The target is a PDZ domain-containing protein from Rotaria.

Target sequence: MCQELPTFDYKDHWQEEEIVLERSSNDNDTSLGFRIAGGNDQPFVENFTSIIVIHITENGLVDRDGRLKLYDIILRVNGVDYSNIKHQTAVRILKMSRNIVQLLIRRLVPQLIEVIELKYSNGN

Starting binder sequence: QEEEEEEEEEESWKKDVEFFRRIVKFAMAIAIIMKDDRHTFTAEELKELRKRIVKRLARLRITQV

Backbone model:
């Protein structure tokens, strides 16, 4: 009864979305309302260096917008490539953004996490 | 007062057992997905992987933006 991981292509389990956030002109010093981990200098997982959303502040800007989700991978911010970037550089660019914040994100299909957990945690 | 509230908020999410379990679960999923398609993890490999992930996550910098 040994269950193996299903064979899958890494690319087939991701979706991409472009999200455009707006700050009012008087809110440019206000937090976007989420926390990030990762970067090429502090990988989230060995060899996985992406910038990843690990917390969304309740009732913050991102939460009220509703499109950014926990565990989204940030690929681009206002034209800047985030796929191979240091953590603090990523932080600085997000904090310095004003008015319009255009995000390209990649999202792992949530059902895949459940499938992996079932395959391995039910191994009696 | 404001510093205490901000500090409590940060420590609350880091000390939230449910939050930590979820981030470990997600990191495990990423690590498994990144391995060779044909690799089947043994119970011992998963236990070791989890230990490494927990150790790494405990040291990660997490930044509010």
């Amino acid at each position: 009864m040994c269950q193996e991981l299903p064979t899958f292509d890494y690319k087939d389990h991701w979706q991409e979305e472009e999200i455009v956030l707006e700050r009012s002109s008087n809110d440019n010093d206000t937090s976007l309302g989420f926390r990030i981990a990762g970067g090429n200098d502090q990988p989230f997982v060995e060899n996985f260096t992406s910038i990843i959303v690990i917390h969304i502040t309740e009732n913050g800007l991102v939460d009220r917008d509703g499109r950014l989700k926990l565990y989204d991978i940030i690929l681009r911010v206002n034209g800047v490539d985030y796929s191979n970037i240091k953590h603090q550089t990523a932080v600085r660019i997000l904090k310095m953004s004003r008015n319009i914040v255009q995000l390209l994100i990649r999202r792992l299909v949530p059902q895949l996490i459940e499938v992996i957990e079932l395959k391995y945690s039910n191994g009696n | 007062q404001e510093e205490e509230e901000e500090e409590e908020e940060e420590e609350s999410w880091k000390k939230d057992v449910e939050f930590f379990r979820r981030i470990v679960k997600f990191a495990m999923a990423i690590a498994i997905i990144m391995k060779d398609d044909r690799h089947t993890f043994t119970a011992e490999e998963l236990k070791e992987l989890r230990k490494r992930i927990v150790k790494r996550l405990a040291r990660l910098r997490i930044t509010q933006v």

All structures and outcomes here are computed predictions, and none has been measured in an experiment.

What happens when the starting binder takes E to K at position 9 and W to E at position 13? In its first helix, E9 has no lasting contact, while W13 grazes target R35.

Prediction: Essentially no change, so the starting binder remains the working design. Neither new residue holds a contact, which suggests that these positions contribute little in this pose.

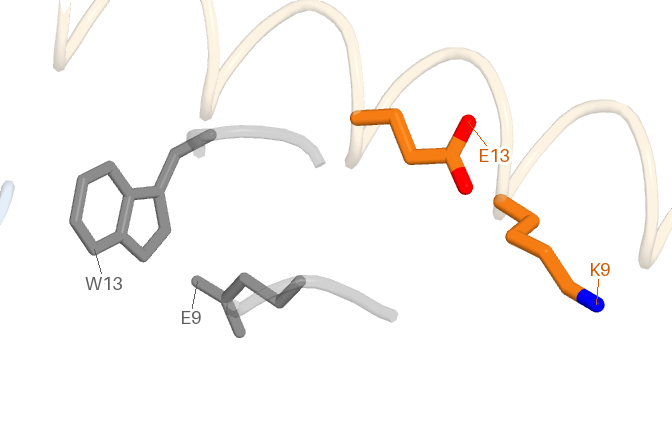
W to E at position 13 and E to K at position 9, with the old binder overlaid on the new pose, old side chains gray, new ones orange and no target residues (otherwise blue) near enough to draw. In every panel, a dashed line is a polar contact in that particular model; a bond that most other predictions lack is treated as absent in the text.

How does the binder fare with L to F at position 60 and I to E at position 62? In its C-terminal tail, L60 rests against target Q42 and F44, and I62 against target R35 and I54.

Prediction: A large loss, and both mutations are dropped. The binder cannot be placed reliably, so there are no new contacts to interpret. A charge beside the target's nonpolar I54 may be costly, as may extra bulk at binder position 60.

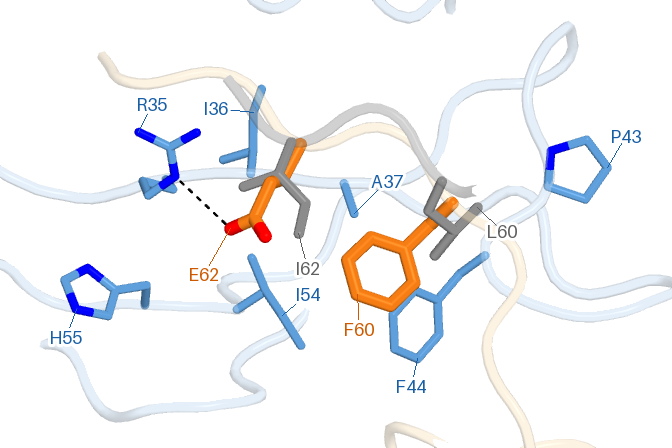
I to E at position 62 and L to F at position 60, with target R35, F44 and I54.

What follows from I to F at position 30 and R to W at position 56? Binder I30 sits among target W14, V45 and F48. Binder R56 lies along target V45 and E46 and hydrogen-bonds to the P43 backbone.

Prediction: This design is a loss and is set aside. F30 adds target I73, while W56 keeps the hydrogen bond but shifts onto target P43 and F44. Binder M34 loses target N47. Either ring could be crowding this patch.

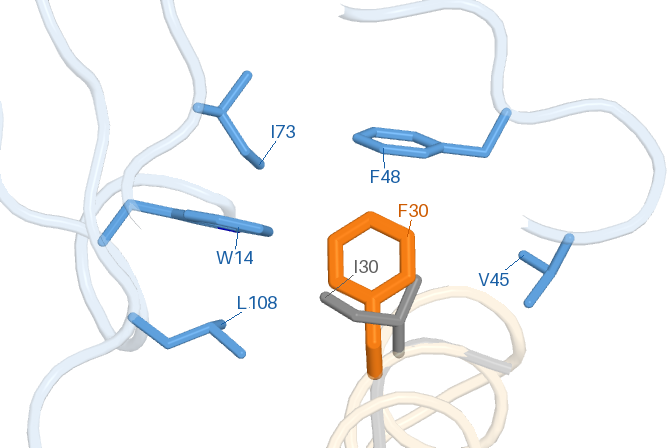
I to F at position 30, among target W14, V45, F48 and I73.

What is the effect of F to Y at position 19, D to G at position 36 and L to I at position 60? Binder F19, in the second helix, touches target I54 and H55. Binder D36 has no steady partner, and L60 meets target Q42 and F44.

Prediction: A gain, and all three enter the working design. Y19 hydrogen-bonds to the backbone of target I54, G36 brushes target Y10, and I60 keeps target F44. The added hydroxyl is a plausible contributor, but no mutation is tested alone.

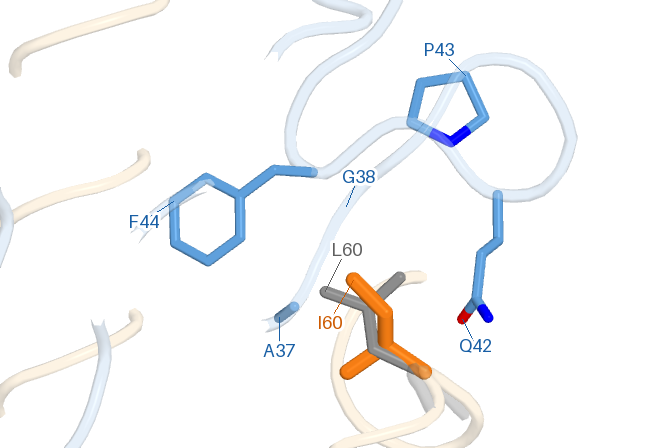
L to I at position 60, near target Q42, P43 and F44.

What if the next design has I to L at position 23, T to K at position 40 and V to E at position 65? Binder I23 touches target F44, and T40 grazes target Y120. The terminal V65 pairs its backbone with target L32 and F34 and nestles among F34, I36, V91 and L94.

Prediction: The loss is large, and nothing is kept. L23 still meets target F44 and adds I54, and K40 still grazes target Y120. E65, however, leaves the pocket and its backbone bonds, only skimming target S31 and R35. The likeliest cause is that a charged side chain suits this hydrophobic pocket poorly.

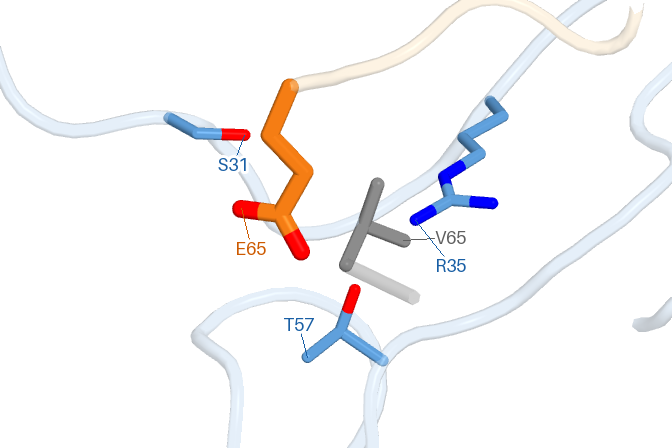
V to E at position 65, with the old binder overlaid on the new pose, near target S31, R35 and T57.

How do A to I at position 27 and I to Y at position 32 compare with the working design? In the binder's second helix, A27 faces target F44, and I32 touches target I116 and Y120.

Prediction: They bring a loss and are discarded. I27 keeps target F44, but Y32 holds only target I116. Binder I23, I33 and F41 lose their packing against target F44, I116 and Y120 respectively, so the larger side chains may unseat their neighbours.

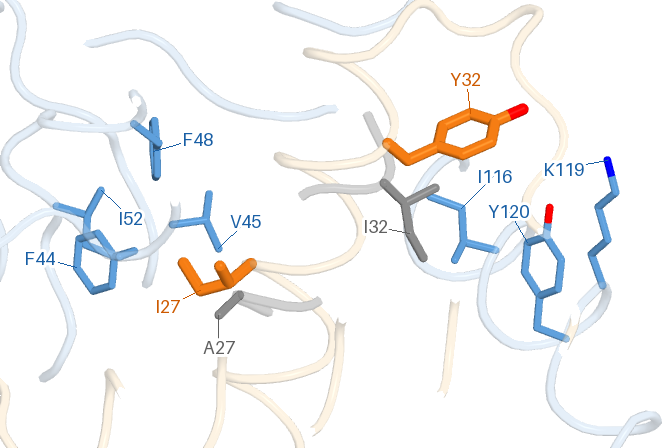
I to Y at position 32 and A to I at position 27, with target F44, I116 and Y120.

What comes of Y to Q at position 19 and A to I at position 31? Binder Y19 lies against target I54 and bonds to its backbone, while A31 just reaches target V45.

Prediction: A loss, so the working design stands. Q19 keeps the hydrogen bond without the packing. I31 settles against target V45, which binder I30 gives up. The missing ring or the competition between these isoleucines could be responsible.

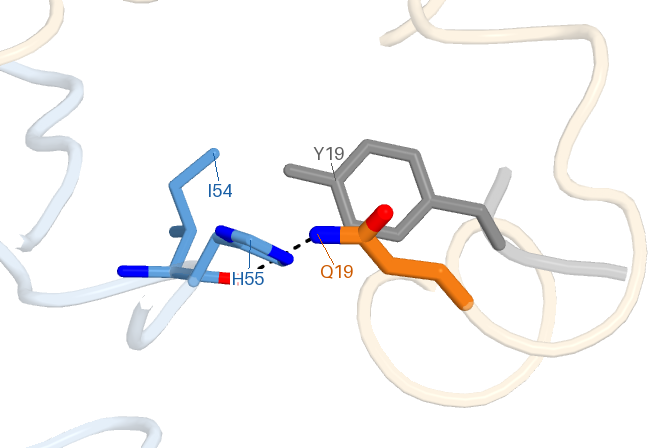
Y to Q at position 19, beside target I54 and H55.

Where do F to I at position 26 and V to F at position 65 lead? Binder F26 touches target F44, I52, Y71, L108 and I113, and binder V65 occupies the hydrophobic pocket.

Prediction: The result is about level, and neither is adopted. I26 retains only target Y71. F65 stays in the pocket, reaches target K95 and makes backbone bonds with S31, G33 and F34. The pocket seems to accept a ring, though opposing effects of the two mutations could cancel.

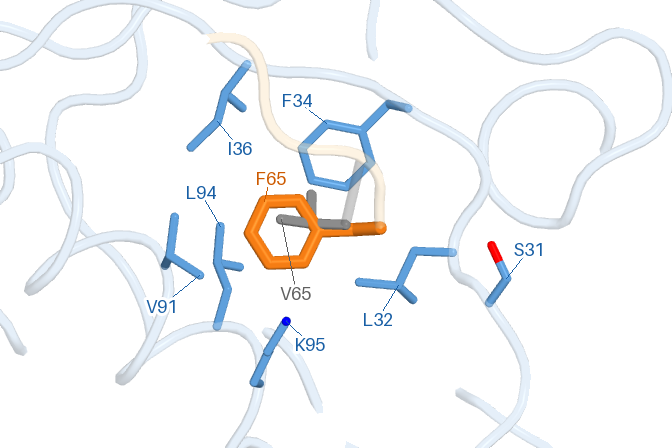
V to F at position 65, among target F34, I36, V91, L94 and K95.

What results from A to I at position 29 and I to F at position 62? Binder A29 lightly touches target I113 and I116, while I62 lies against target R35 and I54.

Prediction: This is a gain and becomes the working design. I29 rests on target I116, and F62 adds target A37 to the earlier partners. Fuller nonpolar packing at either site may explain it, even though binder F26 loses target F44.

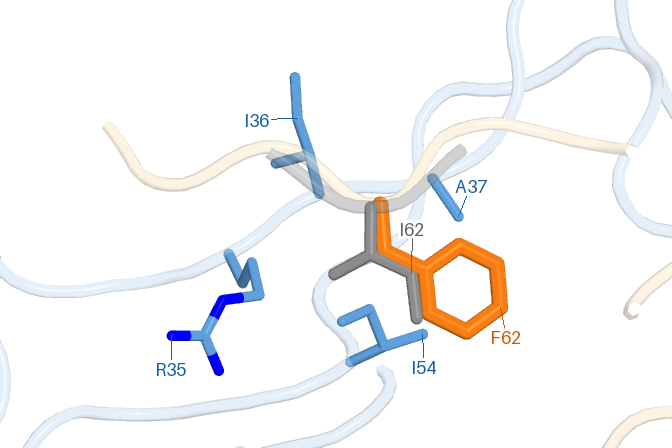
I to F at position 62, with target R35, A37 and I54.

How does a design with I to F at position 30, R to V at position 38 and R to L at position 56 fare? Binder I30 meets target W14, V45 and F48, and R38 grazes target L5. Binder R56 touches target V45 and E46 and bonds to the P43 backbone.

Prediction: It shows a loss and is not carried forward. F30 adds target F44 and I73, V38 has no stable contact, and L56 keeps only target V45. Both designs containing F30 lose despite its wider reach, but both also replace binder R56, so the cause stays ambiguous.

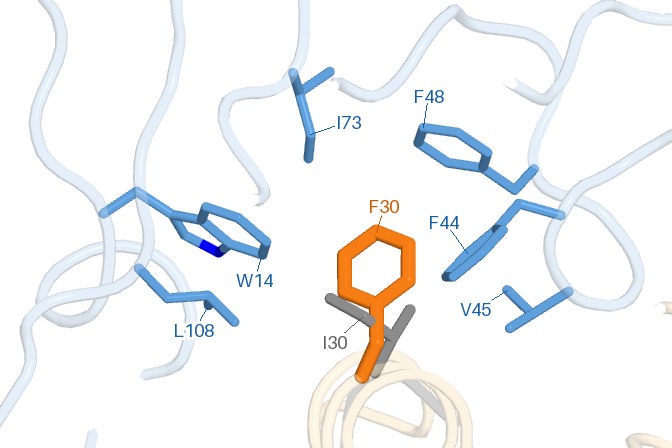
I to F at position 30, with target W14, F44, V45, F48 and I73.

What about A to M at position 27, F to R at position 41 and V to F at position 65? Binder A27 touches target F44, F41 leans on target Y120 with a backbone hydrogen bond, and V65 fills the pocket.

Prediction: Together they give a loss and are dropped. M27 adds target V45 and F48, R41 keeps both interactions with target Y120, and F65 adds packing with target L32 and K95. These contacts do not explain the result.

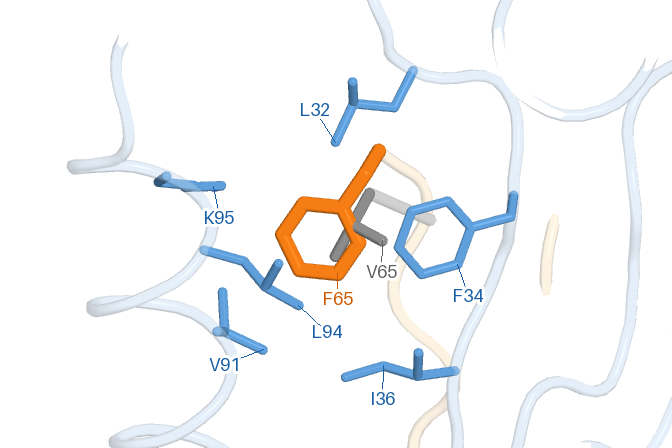
V to F at position 65, among target L32, F34, I36, V91, L94 and K95.

What happens with Y to F at position 19 and F to R at position 26? In the current model, binder Y19 touches target H55, and F26 meets target I52, Y71 and L108.

Prediction: Little changes, and the working design stays. F19 covers target I54 and H55, while R26 keeps only target Y71. New packing by binder I23 and I30 may compensate. The hydroxyl at position 19 appears dispensable here.

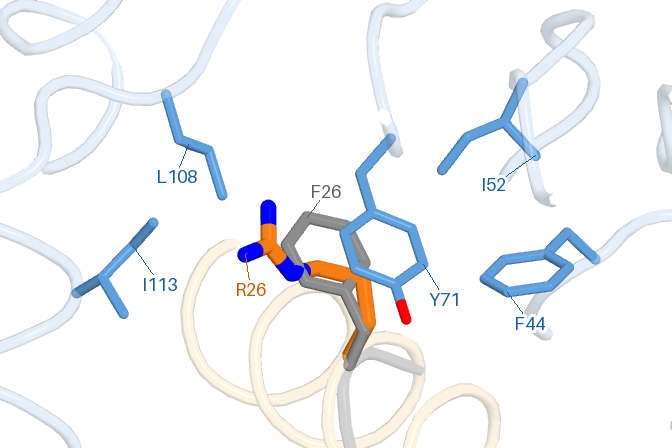
F to R at position 26, near target I52, Y71 and L108.

How does the binder respond to R to Q at position 22 and D to T at position 37? Its R22 skims target Y71, and its loop residue D37 lies against target F8 and Y10.

Prediction: Neither gain nor loss emerges, and the mutations are left behind. Q22 makes a backbone hydrogen bond to target Y71, while T37 only brushes target K119. The exchanged contacts may be minor or may balance.

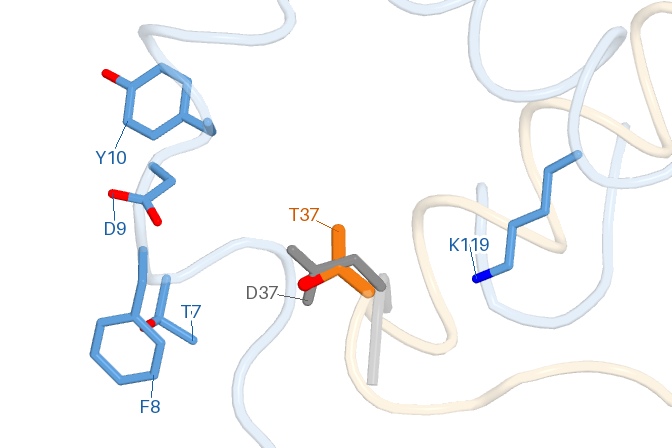
D to T at position 37, with target F8, Y10 and K119.

What do W to L at position 13 and T to L at position 63 bring? Binder W13 now rests on target R35. Binder T63 pairs its backbone with target I36, hydrogen-bonds to H87 and touches V91.

Prediction: A gain, and both join the working design. L63 keeps the backbone pairing and lies against target H87 and V91. L13 moves to target H55, and binder E6 and E9 form salt bridges with target R35. Removing the tryptophan may give these glutamates access, though either mutation could contribute.

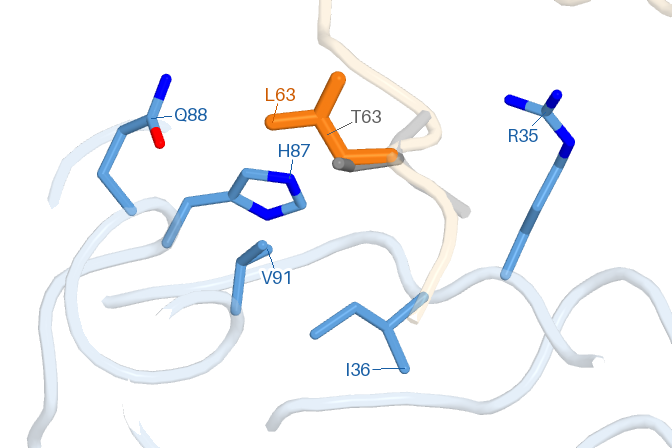
T to L at position 63, beside target I36, H87 and V91.

What is the outcome of R to K at position 22, L to T at position 63 and Q to R at position 64? The backbone of binder R22 bonds to target Y71, L63 touches target H87 and V91, and Q64 hydrogen-bonds to target R35.

Prediction: No appreciable change, and none is retained. K22 keeps its bond, and T63 regains one to target H87. R64 touches target S31 and R35 but trades a hydrogen bond for neighbouring positive charges. Threonine thus seems workable at position 63.

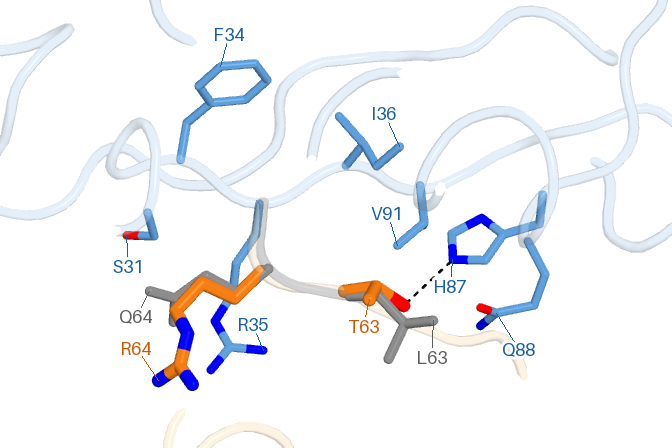
L to T at position 63 and Q to R at position 64, with target S31, R35, H87 and V91.

How do E to R at position 8 and M to L at position 34 play out? Binder E8 has no regular partner, while M34 touches target N47 and F48.

Prediction: The outcome is roughly even, leaving the working design in place. R8 also lacks a partner, and L34 keeps only target F48, suggesting that contact with target N47 matters little.

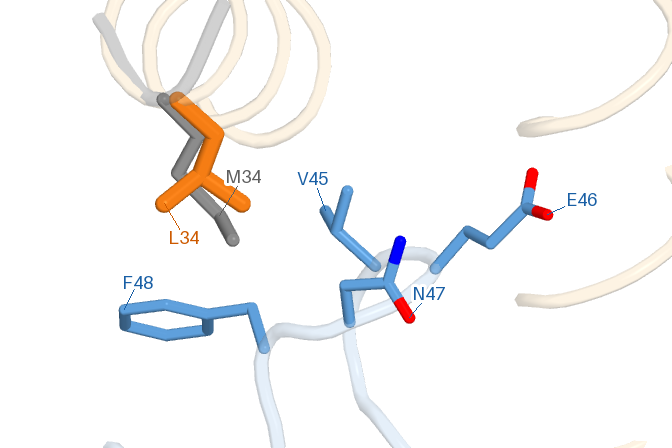
M to L at position 34, near target N47 and F48.

What follows from Q to S at position 1, F to V at position 41 and L to T at position 63? Binder Q1 makes no lasting contact, F41 rests on target Y120, and L63 meets target H87 and V91.

Prediction: A loss, and the mutations are not kept. S1 stays free, V41 retains its packing and backbone bond with target Y120, and T63 hydrogen-bonds to target H87. Since T63 also appears in a level design, suspicion falls on losing the ring at position 41, though that change is not isolated.

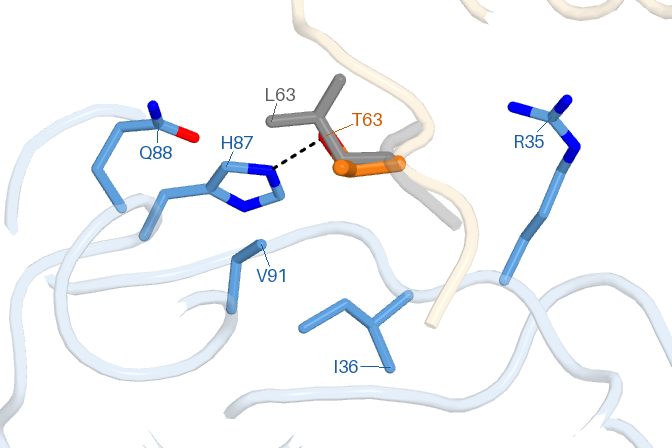
L to T at position 63, with target I36, H87 and V91.

The best design overall is a large predicted gain over the start and has a confidently modelled interface. It carries L13, Y19, I29, G36, I60, F62 and L63.

Final binder sequence: QEEEEEEEEEESLKKDVEYFRRIVKFAMIIAIIMKGDRHTFTAEELKELRKRIVKRLARIRFLQV

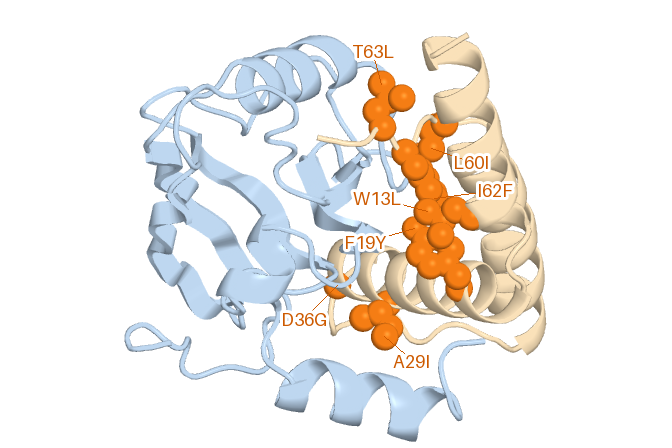
The whole final complex, with the target pale blue, the binder pale orange and side chains that differ from the start as orange spheres.

For this target, the predictions favor a binder tail that pairs its backbone with target L32, F34 and I36 and ends in a hydrophobic residue. Valine at binder position 65 fits the pocket, and phenylalanine enters it without a demonstrated advantage. The favored tail also has isoleucine at 60, phenylalanine at 62 against target A37 and I54, and leucine at 63, where threonine can also serve.

Beyond the tail, the predictions favor a broad nonpolar face on the binder's second helix: a ring at 19 beside target I54 and H55, alanine at 27 against target F44, and isoleucines at 23, 29, 30, 32 and 33. They also favor keeping binder F41 against target Y120 and binder R56 by the target's P43 backbone, with leucine at 13 and glutamates at 6 and 9 near target R35. Binder positions 8, 22, 26, 34 and 37 appear more tolerant.

The main thing to avoid is a negatively charged side chain at binder position 62 or 65, since each accompanies a large predicted loss. Extra bulk at 27, 30, 31 or 32 and removal of the ring at 19 or 41 also accompany predicted losses. Because every design combines mutations, these preferences for single positions remain inferences.